# Mutating a minibinder against a Paenibacillus PAS domain protein

The target was a PAS domain S-box-containing protein from Paenibacillus.

Target sequence: MAVRRETIGQVGMNLVWKQEWRPQGENIRASRTNGLPDSRLAAYMDYHPDAIVLLNREGIMLRVNRTFETMFGYTRAEVENKLAYECPVIPPSELPGVAERHARALNGEVVAGVETVRIAKDGRRIDVVVTVRPLVRGDDGVDIWISEFRDVTWQRH

Starting minibinder: MKEKAEELAEKMLEFFREHLSDDEEVFEKYKELVDKIAEAIEEGKPPNEVFSAFFRLLIFVEKNFPSQLSKLSDKFSKEIMRVLGLE

The two are predicted to dock like this:
């Protein structure tokens, strides 16, 4: 697979990839999802009370649900097919924790119930409980992970 | 920042020799990923982009040396933060 990534410092944002990842076929093995139409599975995700992100092994956000959009203030168009680490919801102080959890997830662990912080587009601090699970397995291990974010800000203040 | 980035890269390369392998082909691929981390730091990229480059190294290490992934991740996450002045 030829992936062109430009590490772009233009405009000073530096968190935006100019090239989208191009999957060969479906990034999610939806053809084996019990025969339900993809539109019904998408609606199920959008009714979920927690923010959901589907990630591939490269760390690209393949899909976010509606709750992600309302919780963090970023649209699907702004974040899908971008690198999760470069999404501005992760404050720099939390980056080592994200790396640790991703290392455990890469090793196949379910990382459940981790309390951490995200920053919404409007600058609001959001205390979340994050869970990372394998979702889709391919021939060489896990292809897709699901990350779930439960907003617990009201419990904390 | 260039000097600190080069020092970090050298530590990452030493880690490979001490803990991972003597395989020169695998080392060259590892080194390419380490160099991308150093480049991001030298170019003044945001911490998030530096960690994005670091994650690519973690993917490589998981694929080739899964038992060493946690040790490498923990050590160099902290070292990156120190180099960036974010401790």
């Amino acid at each position: 697979m030829a992936v062109r990534r430009e590490t772009i410092g233009q405009v000073g944002m530096n968190l935006v990839w100019k090239q989208e990842w191009r999957p060969q076929g479906e990034n999610i093995r939806a053809s084996r999802t019990n025969g339900l139409p993809d539109s019904r599975l998408a609606a199920y995700m959008d009714y979920h009370p927690d923010a959901i992100v589907l990630l591939n092994r490269e760390g690209i956000m393949l899909r976010v649900n509606r709750t992600f959009e309302t919780m963090f203030g970023y649209t699907r168009a702004e974040v899908e097919n971008k690198l999760a680490y470069e999404c501005p919801v992760i404050p720099p102080s939390e980056l080592p924790g994200v790396a640790e959890r991703h290392a455990r997830a890469l090793n196949g662990e379910v990382v459940a119930g981790v309390e951490t912080v995200r920053i919404a587009k409007d600058g609001r601090r959001i205390d979340v409980v994050v869970t990372v699970r394998p979702l889709v397995r391919g021939d060489d291990g896990v292809d897709i992970w699901i990350s779930e974010f439960r907003d617990v800000t009201w419990q904390r203040h | 920042m260039k000097e600190k980035a080069e020092e970090l890269a050298e530590k990452m390369l030493e880690f490979f020799r001490e803990h991972l392998s003597d395989d020169e082909e695998v080392f060259e691929k590892y080194k390419e990923l380490v160099d991308k981390i150093a480049e991001a730091i030298e170019e003044g990229k945001p911490p998030n982009e530096v960690f994005s480059a670091f994650f690519r190294l973690l993917i490589f290490v998981e694929k080739n040396f899964p038992s060493q992934l946690s040790k490498l991740s923990d050590k160099f996450s902290k070292e990156i933060m120190r180099v960036l002045g974010l401790e």

Every structure and every effect on binding described here was predicted by computation, and none was measured.

## The middle of binder helix 3

Round 1 made the mutation F54I in the starting design, which served as the reference, and it was predicted to be very harmful. F54, in helix 3, had rested against the target's A99. The variant could not be placed on the target with confidence, so its contacts were unknown. Isoleucine is still hydrophobic, but it is smaller and branches next to the backbone, and it may have failed to fill the space left by the ring.

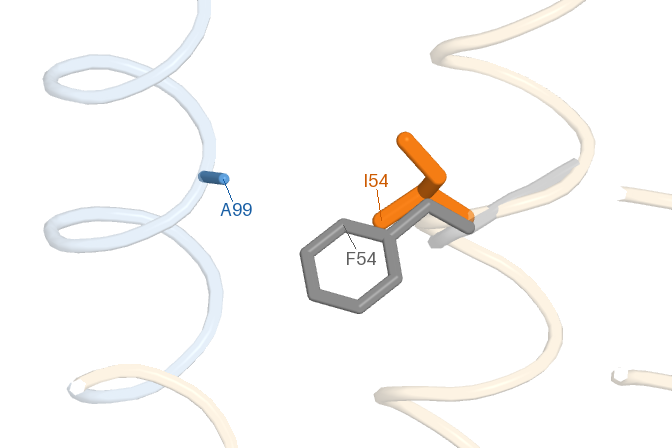
F54I near target A99, with the variant laid onto the earlier design's pose, the old side chain in gray, the new one in orange and target residues in blue. Here and below, any dashes link polar atoms that lie close in one sampled model; the description keeps to bonds found in a majority of the models.

F51M, in round 2, was also expected to hurt badly. F51 lay one turn earlier in the helix, against the target's Y85, L95, P96 and A99, and with methionine no reliable pose emerged. That largely nonpolar patch probably suited a broad, rigid ring better than a flexible chain.

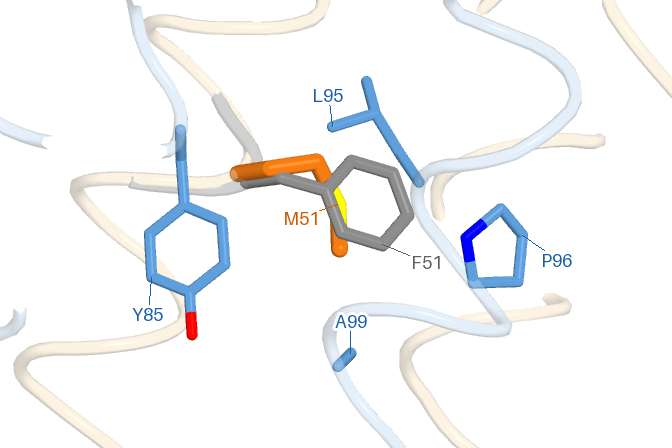
F51M with target Y85, L95, P96 and A99.

Round 3 combined R56H+I59S+E62I+S77V, a set predicted to be very harmful. In helix 3 of the reference, R56 only grazed the target's E58 and L83, I59 leaned on R57 and E58, and E62 formed a salt bridge with R57 while touching L106. S77, in helix 4, sat against the target's P96. The variant's placement was again uncertain. Isoleucine could not have kept the salt bridge, and serine offered less packing surface at 59, but no single mutation could be blamed.

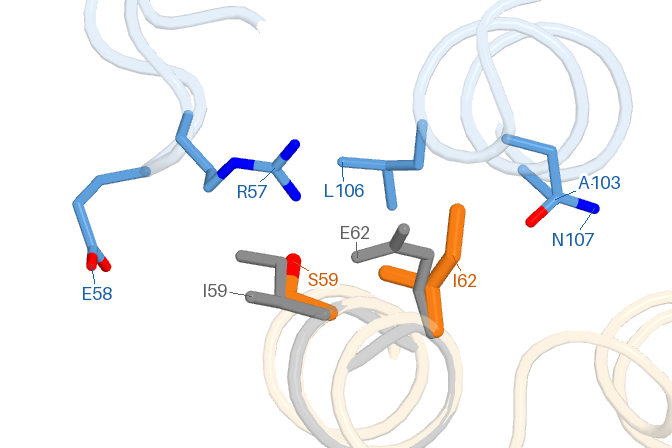
E62I and I59S near target R57, E58, A103, L106 and N107, with the variant laid onto the earlier design's pose.

## The face toward target residues 99 to 106

In round 4, S73T was expected to help, and it became part of the reference. The serine in binder helix 4 had scarcely reached the target's A99, E100 and A103, whereas threonine packed against all of them. Alanines leave shallow spaces on a helix surface, and the added methyl group plausibly filled one while the hydroxyl was retained.

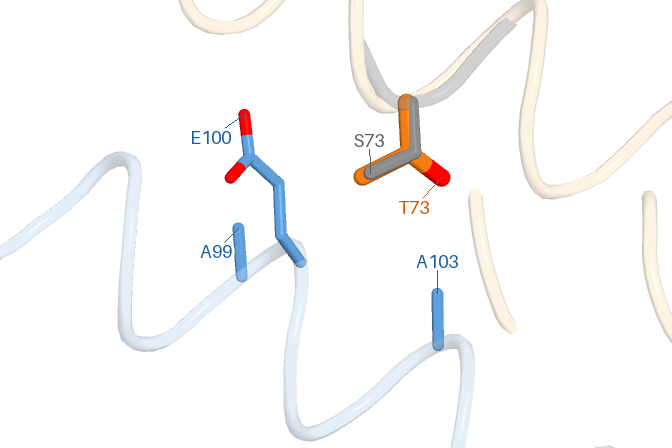
S73T with target A99, E100 and A103.

Round 5 changed the same position with T73F, which was predicted to do a great deal of harm. The threonine's fit against the target's A99, E100 and A103 gave way to a complex with no dependable pose. Together with the serine result, this suggested a tight space with room for an extra methyl but not for a phenyl ring. T73 stayed.

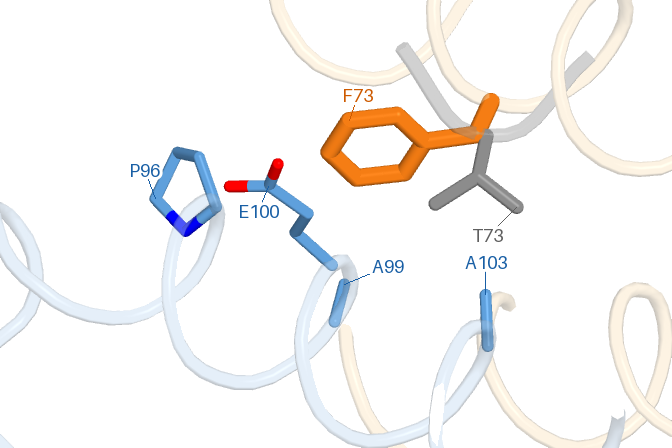
T73F with target P96, A99, E100 and A103.

F55L was expected to hurt in round 6. From helix 3, F55 had spanned the target's E58, Y85, H102 and L106. Leucine held on to Y85 and H102 but lost E58 and L106, so it seemed too small to cover the whole patch.

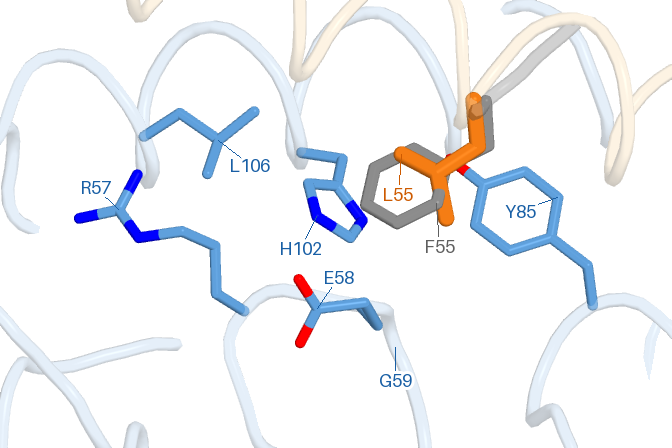
F55L with target R57, E58, G59, Y85, H102 and L106.

Round 7 brought L58M, which was predicted to be helpful and was carried forward. The binder's L58, in helix 3, had made only glancing contact with the target's A99 and L106. Methionine settled against A99, H102 and A103. Its longer, unbranched chain probably reached a surface that leucine fell short of, filling out the packing near the same alanines that T73 touched.

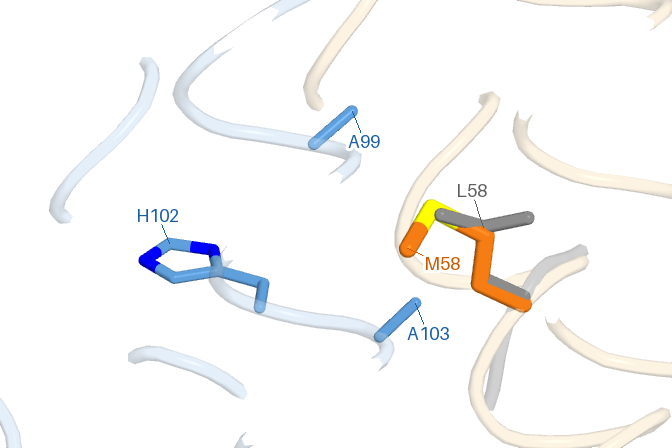
L58M with target A99, H102 and A103.

D74N, in round 8, was predicted to be harmless but brought no gain, so the reference kept its aspartate. D74, in helix 4, sat close to the like-charged E100 of the target, and asparagine barely met that residue. Removing a repulsion might look useful on paper, but this one may have been weak, as is common for charges exposed to water.

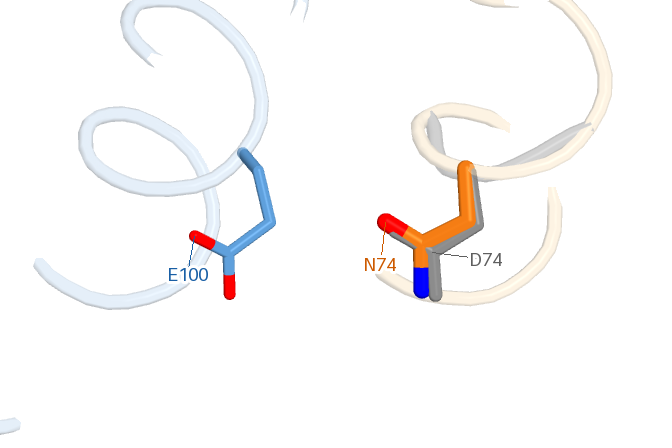
D74N beside target E100, with the old binder laid onto the new pose.

Round 9 repeated F55L, now with M58 present, and again it was expected to hurt. In this reference F55 touched the target's G59 as well as E58, Y85, H102 and L106, while leucine retained only Y85 and H102. Elsewhere, the binder's S70 gained a hydrogen bond to target N107 and T73 packed against E100, but M58 lost H102. The nearby methionine apparently could not make up for the missing ring.

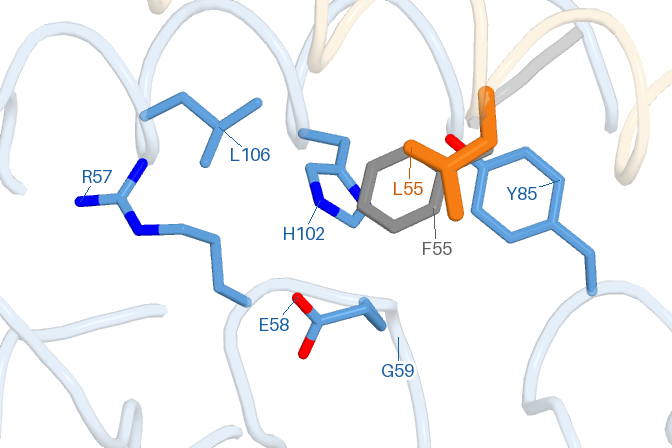
F55L in the M58 background, with target R57, E58, G59, Y85, H102 and L106.

## The edges of the interface

In round 10, I59V was expected neither to help nor to hurt, and it was not adopted. I59 had packed on the target's R57 and E58, whereas the shorter valine merely brushed R57 and L106. Since that packing could be given up at no apparent cost, it probably contributed little.

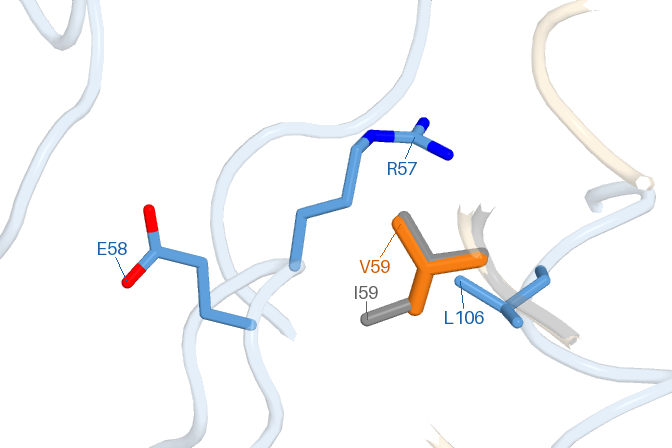
I59V with target R57, E58 and L106.

Round 11 tried M81P, and the predicted harm was large. Position 81, in helix 4, touched the target's P96 with either residue, so the local contact did not explain the result. The binder's N48, however, lost its packing on target L95 and its hydrogen bond to the backbone of I90. Binder S77 gained a hydrogen bond to target E100, and E49 moved away from the like-charged target E86, but neither rescued the design. Proline lacks the backbone NH that a helix needs, so it may have distorted helix 4 and shifted how the binder sat.

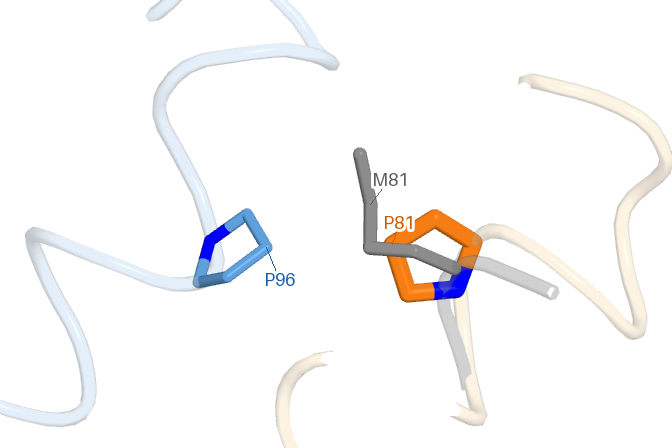
M81P beside target P96, with the old binder laid onto the new pose.

N48Q was predicted to be harmless in round 12, with no advantage, and the reference was left as it was. N48, near the start of helix 3, had hydrogen-bonded to the backbone of the target's Y85 and I90 and touched L95. The longer glutamine gave up those bonds and lay against Y85, E86 and L95, while the binder's T73 picked up packing on E100. The exchange of hydrogen bonds for packing seemed roughly even.

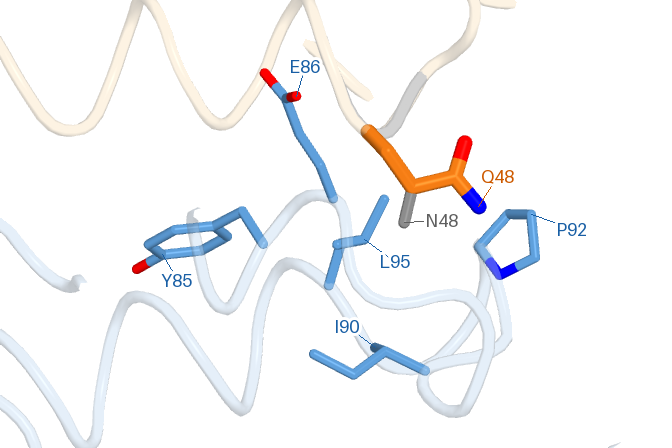
N48Q with target Y85, E86, I90, P92 and L95, with the old binder laid onto the new pose.

Round 13 tested L86I, which was expected to make no real difference and was not kept. The binder's L86, in the loop at its C-terminus, had hardly touched the target's P92, and isoleucine packed against it. A small added contact from a probably mobile tail may simply have counted for little.

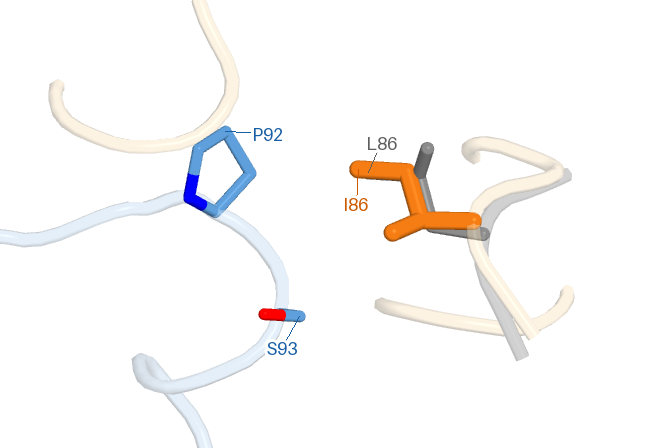
L86I with target P92 and S93.

## The polar rim and the patch around target Y85

Round 14 combined N48Q+I59V+E62Q+S70N. The set was predicted to be helpful, and all four mutations entered the reference. Q48 traded the asparagine's backbone hydrogen bonds and L95 contact for packing on the target's Y85 and E86, and V59 kept R57 but not E58.

At the end of helix 3, Q62 replaced the glutamate's salt bridge to target R57 with hydrogen bonds to R57, N107 and the backbone of D140, and it still touched L106. In helix 4, where S70 had only skimmed the target's N107, N70 packed on R104 and hydrogen-bonded to E109. The binder's F55 also reached target W145, and its K63 gained packing and a salt bridge with D140.

N48Q and I59V had each been neutral alone, which made E62Q and S70N the likelier contributors, although neither was isolated and the mutations may have worked together. An amide can both donate and accept hydrogen bonds, which plausibly suited a rim carrying both charges. Removing the negative charge at 62 may also have eased the approach to target D140.

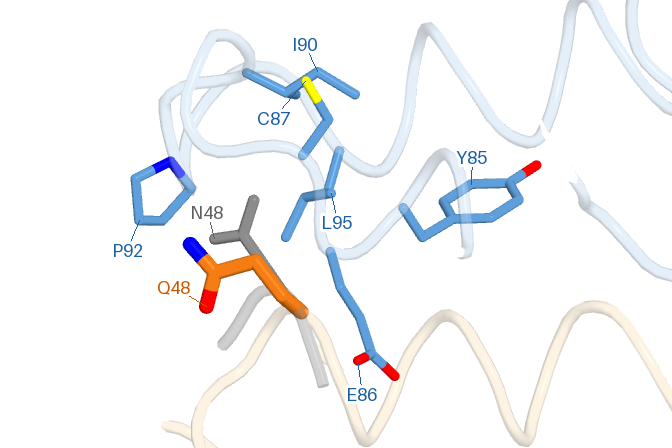
N48Q with target Y85, E86, C87, I90, P92 and L95.

In round 15, F51N was expected to hurt, and it was dropped. Asparagine still touched the target's Y85 and L95 but no longer reached P96 or A99. The binder's Q48 also lost its packing on Y85, F55 on W145 and K63 on D140. New contacts did not compensate: Q62 hydrogen-bonded to the backbone of target L106, K78 touched P96, and M81 touched P92. Both substitutions at 51 pointed to a need for the ring, though the contacts did not explain why the polar asparagine cost less than methionine had in the starting design.

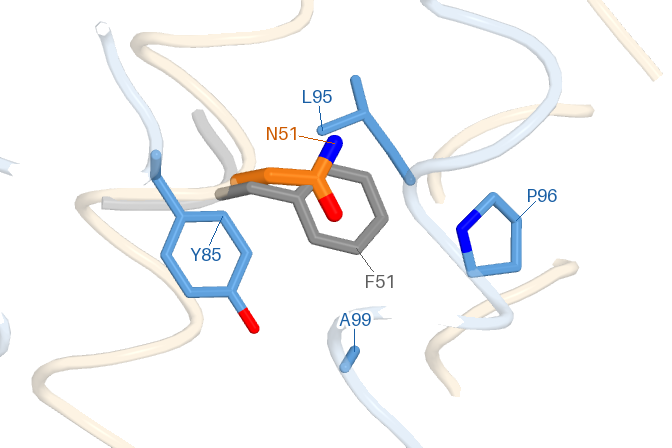
F51N with target Y85, L95, P96 and A99.

## What this target favored

The best design came from round 14 and carried N48Q+L58M+I59V+E62Q+S70N+S73T. It was predicted to bind far better than the starting design, and its interface was modelled with confidence.

Final sequence: MKEKAEELAEKMLEFFREHLSDDEEVFEKYKELVDKIAEAIEEGKPPQEVFSAFFRLMVFVQKNFPSQLNKLTDKFSKEIMRVLGLE

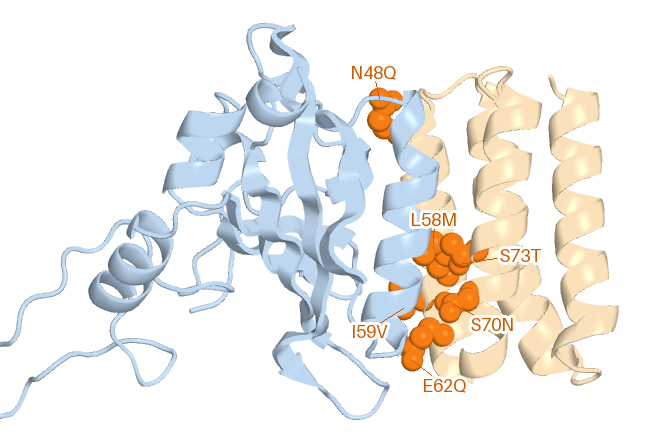
The whole final complex, with the target in pale blue, the binder in pale orange and the side chains that differ from the start as orange spheres.

The predictions favored an aromatic core on binder helix 3. F51 covered the target's Y85, L95, P96 and A99, while F55 spanned Y85, L106, W145 and the stretch from R57 to G59. Phenylalanine was also preferred over isoleucine at 54, although F54 was not among the final contacts and may have supported the binder's own fold. Beside this core, the target's A99 and A103 suited carefully sized side chains, with a flexible methionine at binder position 58 and a small threonine at 73.

At the rim, the predictions favored, as a group, the amides Q62 and N70, with Q62 facing the target's R57, N107 and D140, N70 facing R104 and E109, and binder K63 pairing with D140. Binder positions 48, 59, 74 and 86 tolerated conservative swaps with no predicted gain from any one alone. The changes to avoid were trading the phenylalanines at 51, 54 or 55 for smaller or more flexible residues, forcing a bulky ring into 73, and putting proline into helix 4 at 81.